# Nanobody variants against an Actinopolyspora zinc-finger domain-containing protein

The starting design was a 118-residue nanobody (VHH), modelled with all three CDRs and one framework face against a zinc-finger domain-containing protein from Actinopolyspora. All structures and changes in binding described here were computed from predicted interfaces, and none was measured.

Target sequence, possibly one domain of the protein: MPHPFVWVPGGGARHASKDRVPPPSVEFPEGTVVSTLCGAEVSAEVDEVSWLWRTCRECDERTREIVGLEPLSEIERRVGRSDRDQ

Starting nanobody: EVQLVESGGGLVQPGGSLRLSCAASGFTISNYWMSWVRQAPGKGLEWIGRIDDGGSTNYNPSLQSLVTISRDNSKNTLYLQMNSLRAEDTATYYCAREDPFFGHFDYWGQGTTVTVSS

Folding the sequences together gives this model.
């Protein structure tokens, strides 16, 4: 089942948005101004490198609320921050 | 130590299918976002998709009809299923771990090479 949001790289990070991708495209055209769940507006990037940018934490939290996943703080508590530095 | 080891690459004919594996050690994959990334000869890195800690997938829109990412948490292993392979899918395929707190890729595997050729 499709999510009620899509991920979009822009502004140096990957963001989530409820904006509608204009048909017939499967992604926002380069340069489209997209409203994000974190409240920023970003210009969509379409190249492969932008999909390797970091994930915006606020957008991640908002999407987790929408789909019913536990908040990031629970993951941090469970794995501890030092786990990332092994 | 954190390690990611890809396997399953090789020679496959056009139109064929292949499943790649990424065995993770030193961490629990269900606590992280895990991605597949590929690099064709002479080209840059191309993100294929990811599976988040809850098991939901997100794909590069240009590839989503050709690939499926899954995992087996009991084996701590990530998978990439590729179908209808074409010559342009020839590449080295990497798995990568994304830190859900900082949101960036922090560990990469060594890659496994897929060659699609007659």
């Amino acid at each position: 089942m499709p999510h009620p949001f899509v991920w979009v790289p822009g502004g140096g990070a990957r963001h989530a948005s409820k904006d509608r991708v204009p048909p017939p495209s499967v992604e926002f055209p380069e340069g489209t101004v997209v409203s994000t769940l974190c409240g920023a507006e970003v210009s969509a990037e379409v190249d492969e490198v932008s999909w390797l940018w970091r994930t915006c934490r606020e957008c991640d939290e908002r999407t987790r609320e929408i789909v019913g996943l536990e908040p990031l703080s629970e993951i941090e508590r469970r794995v501890g921050r030092s786990d990332r530095d092994q | 130590e954190v390690q990611l080891v890809e396997s399953g690459g090789g020679l496959v004919q056009p139109g064929g299918s292949l499943r790649l594996s990424c065995a993770a050690s030193g961490f629990t994959i269900s606590n992280y976002w895990m991605s597949w990334v590929r690099q064709a000869p002479g080209k840059g890195l191309e993100w294929i998709g990811r599976i988040d800690d809850g098991g939901s997938t997100n794909y590069n829109p240009s590839l989503q009809s050709l690939v499926t990412i899954s995992r087996d948490n009991s084996k701590n292993t990530l998978y990439l299923q590729m179908n209808s392979l074409r010559a342009e899918d020839t590449a080295t395929y990497y798995c990568a771990r994304e830190d859900p707190f900082f949101g960036h890729f922090d560990y990469w595997g060594q890659g496994t090479t897929v060659t699609v050729s007659s």

Numbering is sequential along each chain and follows no antibody scheme. The nanobody's framework residues Val37, Leu45 and Trp47 gathered around target Leu52. CDR1 reached target Arg78, Val79 and Asp83, CDR2 met target Trp7 and Arg64, and CDR3 ran along target Thr55 and Arg57. Each step was compared with the parent sequence, meaning the best design up to that point.

## CDR contacts around target Leu69, Asp83 and Arg84

D52Y was predicted to be deleterious. Asp52 in CDR2 had only grazed target Leu69, and the tyrosine variant could not be placed with confidence. The ring may have been too bulky, but the contacts did not establish a cause.

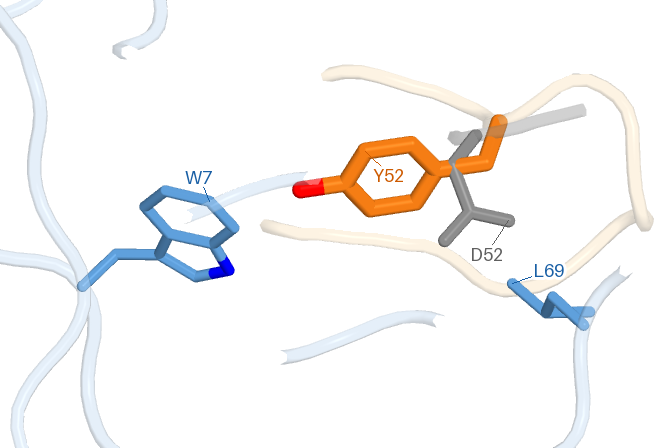
D52Y near target Trp7 and Leu69, with the old side chain in gray, the new one in orange and target residues in blue. Dashes in these pictures mark polar contacts in a single prediction; a bond that most other predictions lack is treated as absent in the text.

R97Y was expected to reduce affinity sharply. Arg97 in CDR3 had lain at the edge of target Asp83 and Arg84, and the variant had no reliable pose. Such light contact hardly explains the loss, so the arginine may instead have supported the loop's shape.

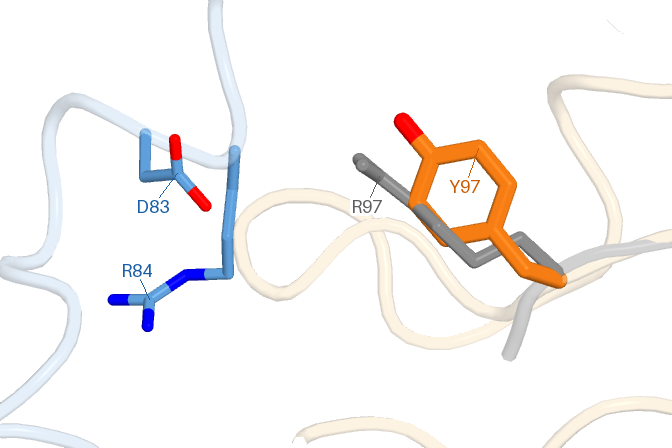
R97Y laid onto the earlier design's pose, beside target Asp83 and Arg84.

For Y32D, the prediction was strongly deleterious. Tyr32 in CDR1 had hydrogen-bonded to target Asp83. The variant's placement was uncertain, but an aspartate would plausibly lose that bond and bring two negative charges together.

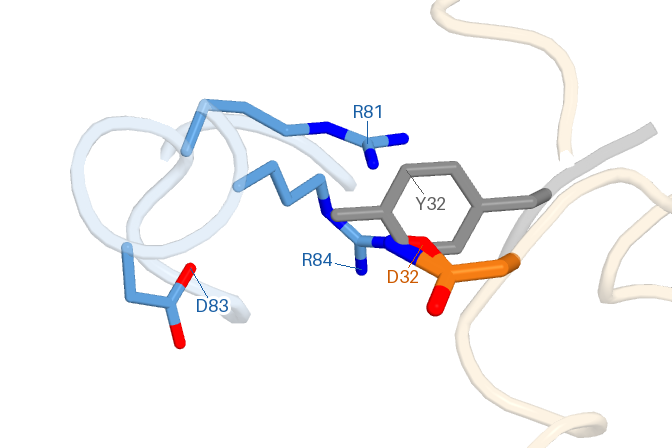
Y32D with target Arg81, Asp83 and Arg84.

R97W was predicted to be highly deleterious. The faint contacts of binder Arg97 with target Asp83 and Arg84 gave way to an unresolved pose. Both aromatic replacements had now fared badly, suggesting that a bulky ring could not stand in for this flexible, charged side chain.

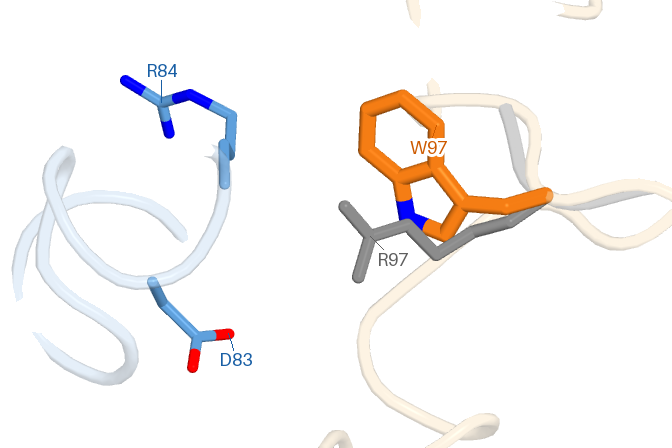
R97W overlaid on the earlier design's pose, with target Asp83 and Arg84.

R97Y+P100E was expected to reduce affinity greatly. In the parent sequence, Arg97 had skimmed target Asp83 and Arg84, while Pro100 had brushed target Asp60, Leu72 and Ile75. No dependable pose emerged, and because R97Y alone had been so costly, the glutamate's effect could not be judged.

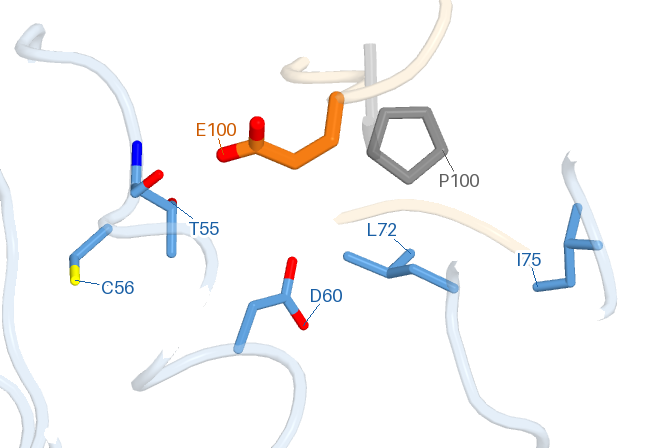
P100E among target Thr55, Cys56, Asp60, Leu72 and Ile75.

## CDR2 and CDR3 near target Arg14, Leu52 and Leu69

E98T brought a large predicted reduction in affinity. Glu98 in CDR3 had formed a salt bridge with target Arg14 and a hydrogen bond to target Thr55. The variant could not be positioned reliably, but a short, uncharged threonine could not keep the salt bridge and might not reach the other partner.

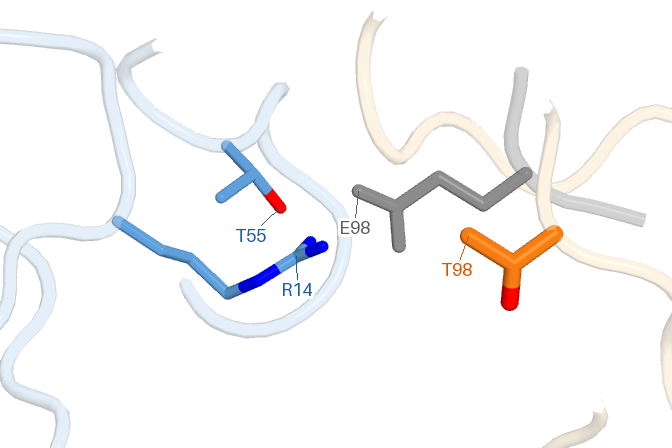
E98T facing target Arg14 and Thr55.

The G54S mutation was predicted to be deleterious. Gly54 in CDR2 had made only glancing contact with target Leu69, and the serine variant's pose was doubtful. Glycine permits backbone angles that other residues disfavor, which may have mattered in this loop.

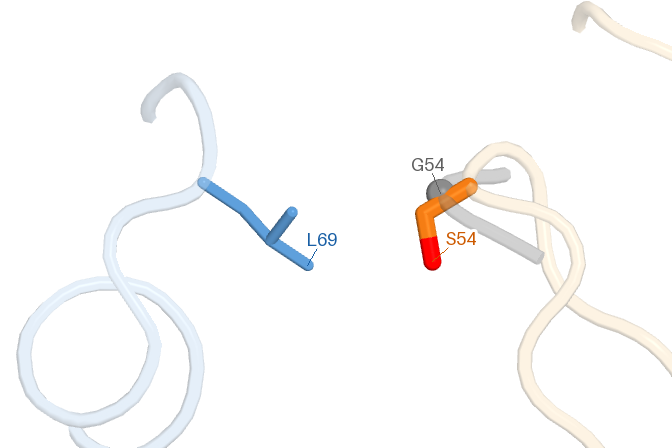
G54S beside target Leu69.

R50S was expected to reduce affinity. Arg50 in CDR2 had rested against target Trp7, although close to the like charge of target Arg14. No trustworthy pose was found with serine; the lost packing may have outweighed any relief from repulsion.

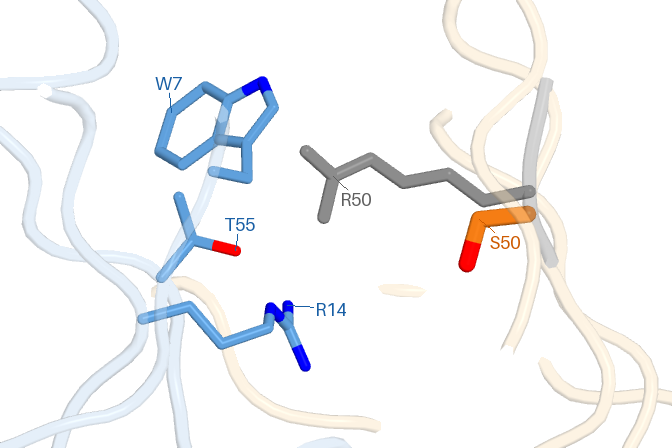
R50S with target Trp7, Arg14 and Thr55.

F105N was predicted to be neutral, and the starting design remained the parent sequence. Phe105 in CDR3 had leaned on target Leu52, whereas asparagine made no lasting contact. The ring seemed dispensable, perhaps because the framework also covered that leucine.

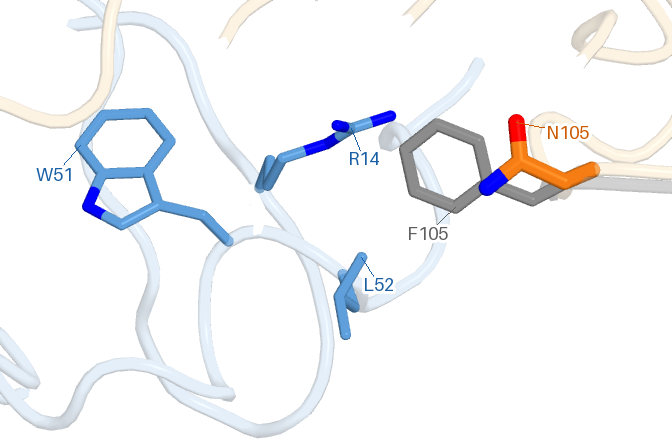
F105N near target Arg14, Trp51 and Leu52.

## The loops along target Thr55, Arg57 and Asp60

T28A+W33T was predicted to be beneficial and became the parent sequence. Binder position 28 made no steady target contact before or after. Trp33 in CDR1 had packed against target Trp7, Thr55 and Asp60, and threonine gave up those contacts.

Elsewhere, binder Arg50 gained a hydrogen bond to target Thr55 and binder Pro100 settled against target Ile75, although binder Glu98 came near the like charge of target Asp60. Removing the large indole may have let the loops reseat, but neither mutation was tested alone.

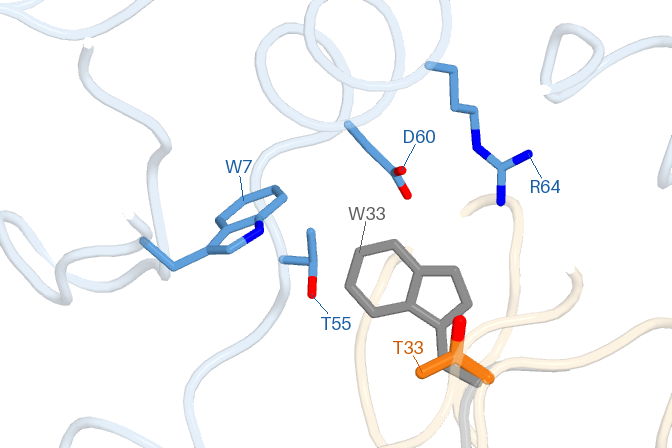
W33T with target Trp7, Thr55, Asp60 and Arg64.

N58T+F101Y was expected to reduce affinity. Binder position 58 still touched target Trp7. Binder position 101 kept its backbone hydrogen bond to target Arg57 and its contact with target Glu76, but no longer packed against that arginine. These small differences did not clearly explain the result.

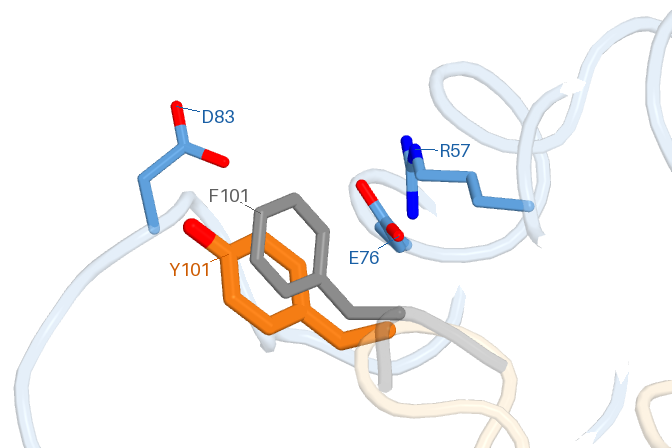
F101Y with target Arg57, Glu76 and Asp83.

F101Y alone was predicted to be neutral and was not kept. The bond to target Arg57 and the contact with target Glu76 persisted, while other packing shifted from target Arg57 to Arg84. This pointed to N58T, alone or in combination, as the source of the previous step's loss.

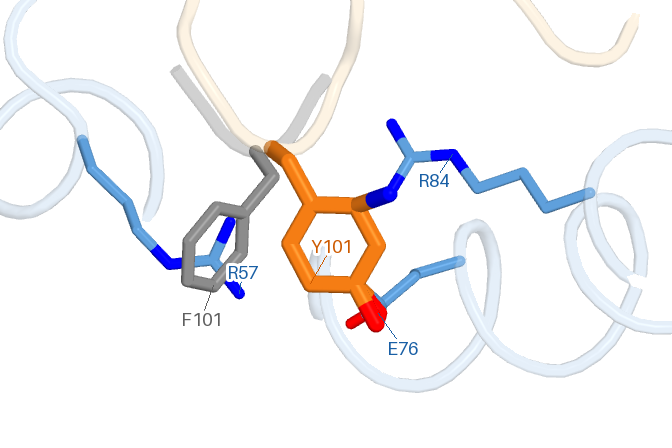
F101Y with target Arg57, Glu76 and Arg84.

For P100N+G103E, a steep reduction in affinity was predicted. Binder Pro100 had lain against target Ile75, and binder Gly103 had shared a backbone-to-backbone hydrogen bond with target Thr55. The variant lacked a credible pose. Lost nonpolar packing or crowding at the glycine site could each have been responsible.

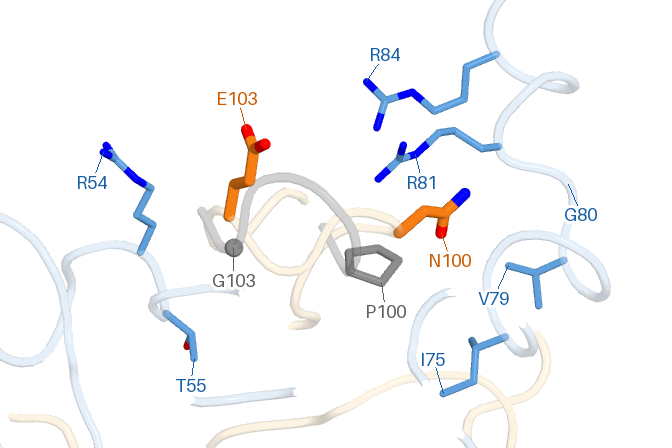
P100N+G103E with target Arg54, Thr55, Ile75, Val79 and Arg84.

## The surface from target Asp60 to Glu76

T33Y was expected to enhance affinity and was carried forward. Where binder Thr33 had made no stable contact, tyrosine hydrogen-bonded to target Asp60 and Arg64 and packed against the aspartate. Its hydroxyl can both donate and accept hydrogen bonds, which probably suited this pair of opposite charges better than the original tryptophan had.

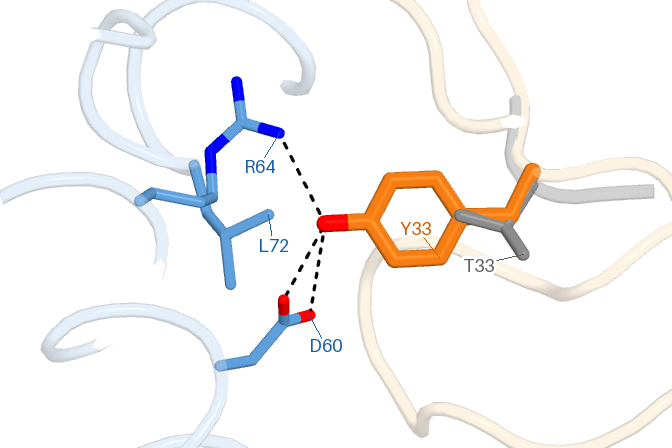
T33Y with target Asp60, Arg64 and Leu72.

D53S+F101Y was predicted to be deleterious. Asp53 in CDR2 had formed a salt bridge with target Arg64 and touched target Ile75, but serine only grazed target Arg64 and Leu69. Binder Tyr101 kept the backbone bond and packed against target Arg57, Glu76 and Arg81, while binder Tyr33 gained packing with target Arg64. The lost salt bridge was a plausible cause, though this step did not isolate it.

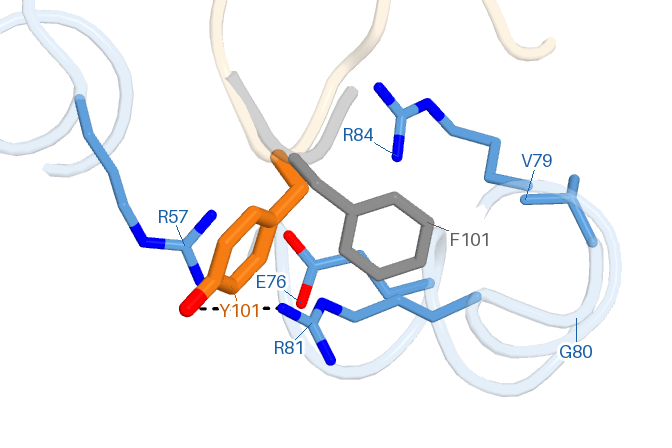
F101Y among target Arg57, Glu76, Val79, Arg81 and Arg84.

Y32F+F101D was expected to reduce affinity severely. Without its hydroxyl, binder residue 32 lost the hydrogen bond to target Asp83, and its packing moved from target Val79 to Arg81. Binder Asp101 lost the ring's packing and the backbone bond to target Arg57, and put a negative charge near target Glu76. Either mutation could have contributed.

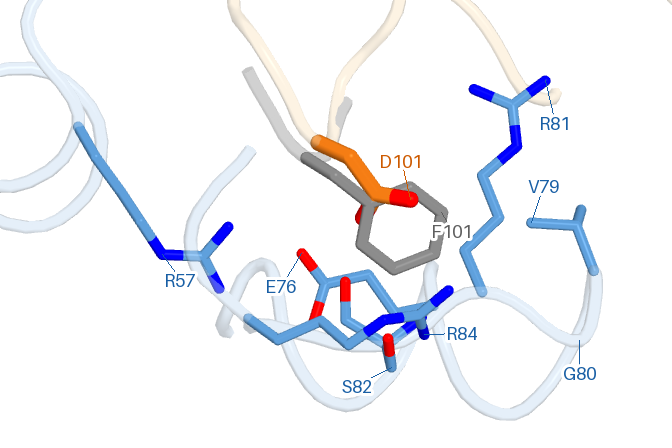
F101D among target Arg57, Glu76, Val79, Arg81 and Arg84.

Y33I was predicted to be strongly deleterious. Isoleucine scarcely reached target Asp60 and could not replace the tyrosine's hydrogen bonds. Binder Phe101 also lost its backbone bond to target Arg57. New links from binder Arg50 to target Asp60 and from binder Asn58 to target Trp7 apparently did not compensate.

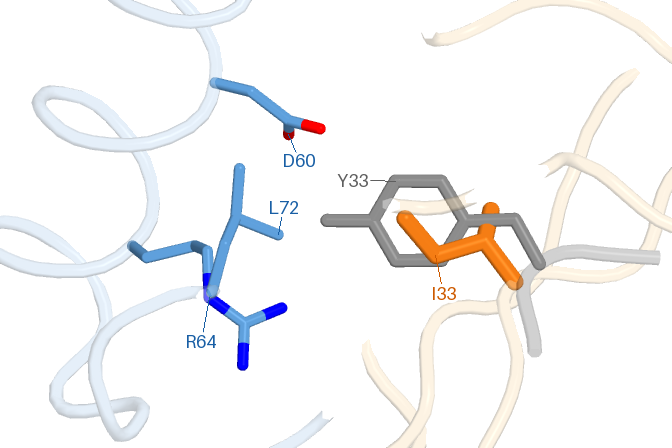
Y33I with target Asp60, Arg64 and Leu72.

P100V was predicted to be beneficial and joined the parent sequence. The CDR3 proline had packed against target Ile75, and valine reached both that residue and target Glu76. Its branched, nonpolar side chain may have covered this helical surface more fully, though a freer backbone could also have helped.

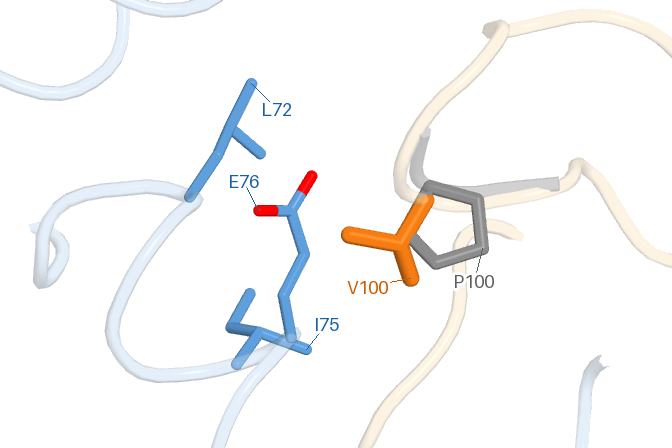
P100V beside target Leu72, Ile75 and Glu76.

D53S alone was expected to reduce affinity substantially. Serine exchanged the salt bridge with target Arg64 for a hydrogen bond and lost the contact with target Ile75, while binder Pro61 came away from target Val26. Like-charge pairings with target Glu70 and Asp60 also disappeared, suggesting that the lost interactions were worth more than that relief.

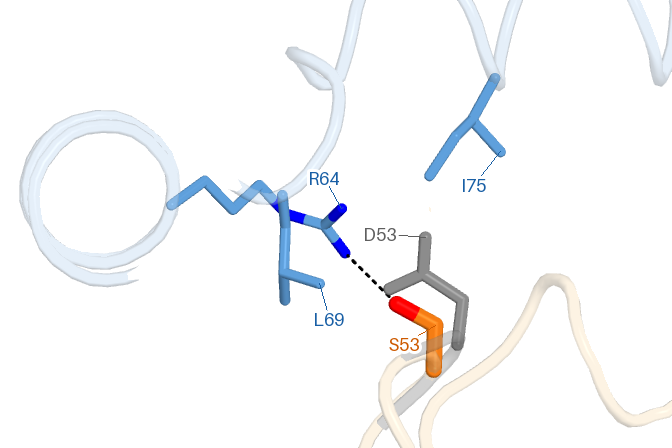
D53S with target Arg64, Leu69 and Ile75.

## The whole interface

The best design carried T28A+W33Y+P100V relative to the start. Together, these mutations were expected to enhance affinity greatly, and the interface was predicted with confidence.

Final nanobody: EVQLVESGGGLVQPGGSLRLSCAASGFAISNYYMSWVRQAPGKGLEWIGRIDDGGSTNYNPSLQSLVTISRDNSKNTLYLQMNSLRAEDTATYYCAREDVFFGHFDYWGQGTTVTVSS

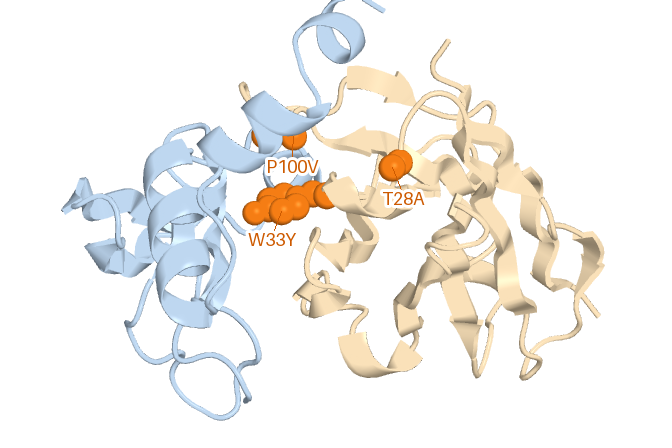
The final complex, with the target in pale blue, the binder in pale orange and side chains that differ from the start as orange spheres.

The predictions favored a binder that met this target's charged residues with well-placed polar groups: Tyr33 for target Asp60 and Arg64, Asp53 for target Arg64, Glu98 for target Arg14 and Tyr32 for target Asp83. In CDR3, they favored valine at 100 against target Ile75 and an aromatic ring at 101 against target Glu76. The best design also kept Gly103 bonded to target Thr55 and a hydrophobic framework face over target Trp51 and Leu52, while binder position 105 tolerated asparagine.

On the binder, the predictions argued against aromatic rings at 52 or 97, isoleucine at 33, aspartate at 32 and loss of the acids at 53 or 98. Arg50, Gly54 and probably Asn58 were best left in place. Polar or acidic replacements at 100 and 103, and aspartate at 101, also looked unfavorable, although they were seen only alongside other mutations.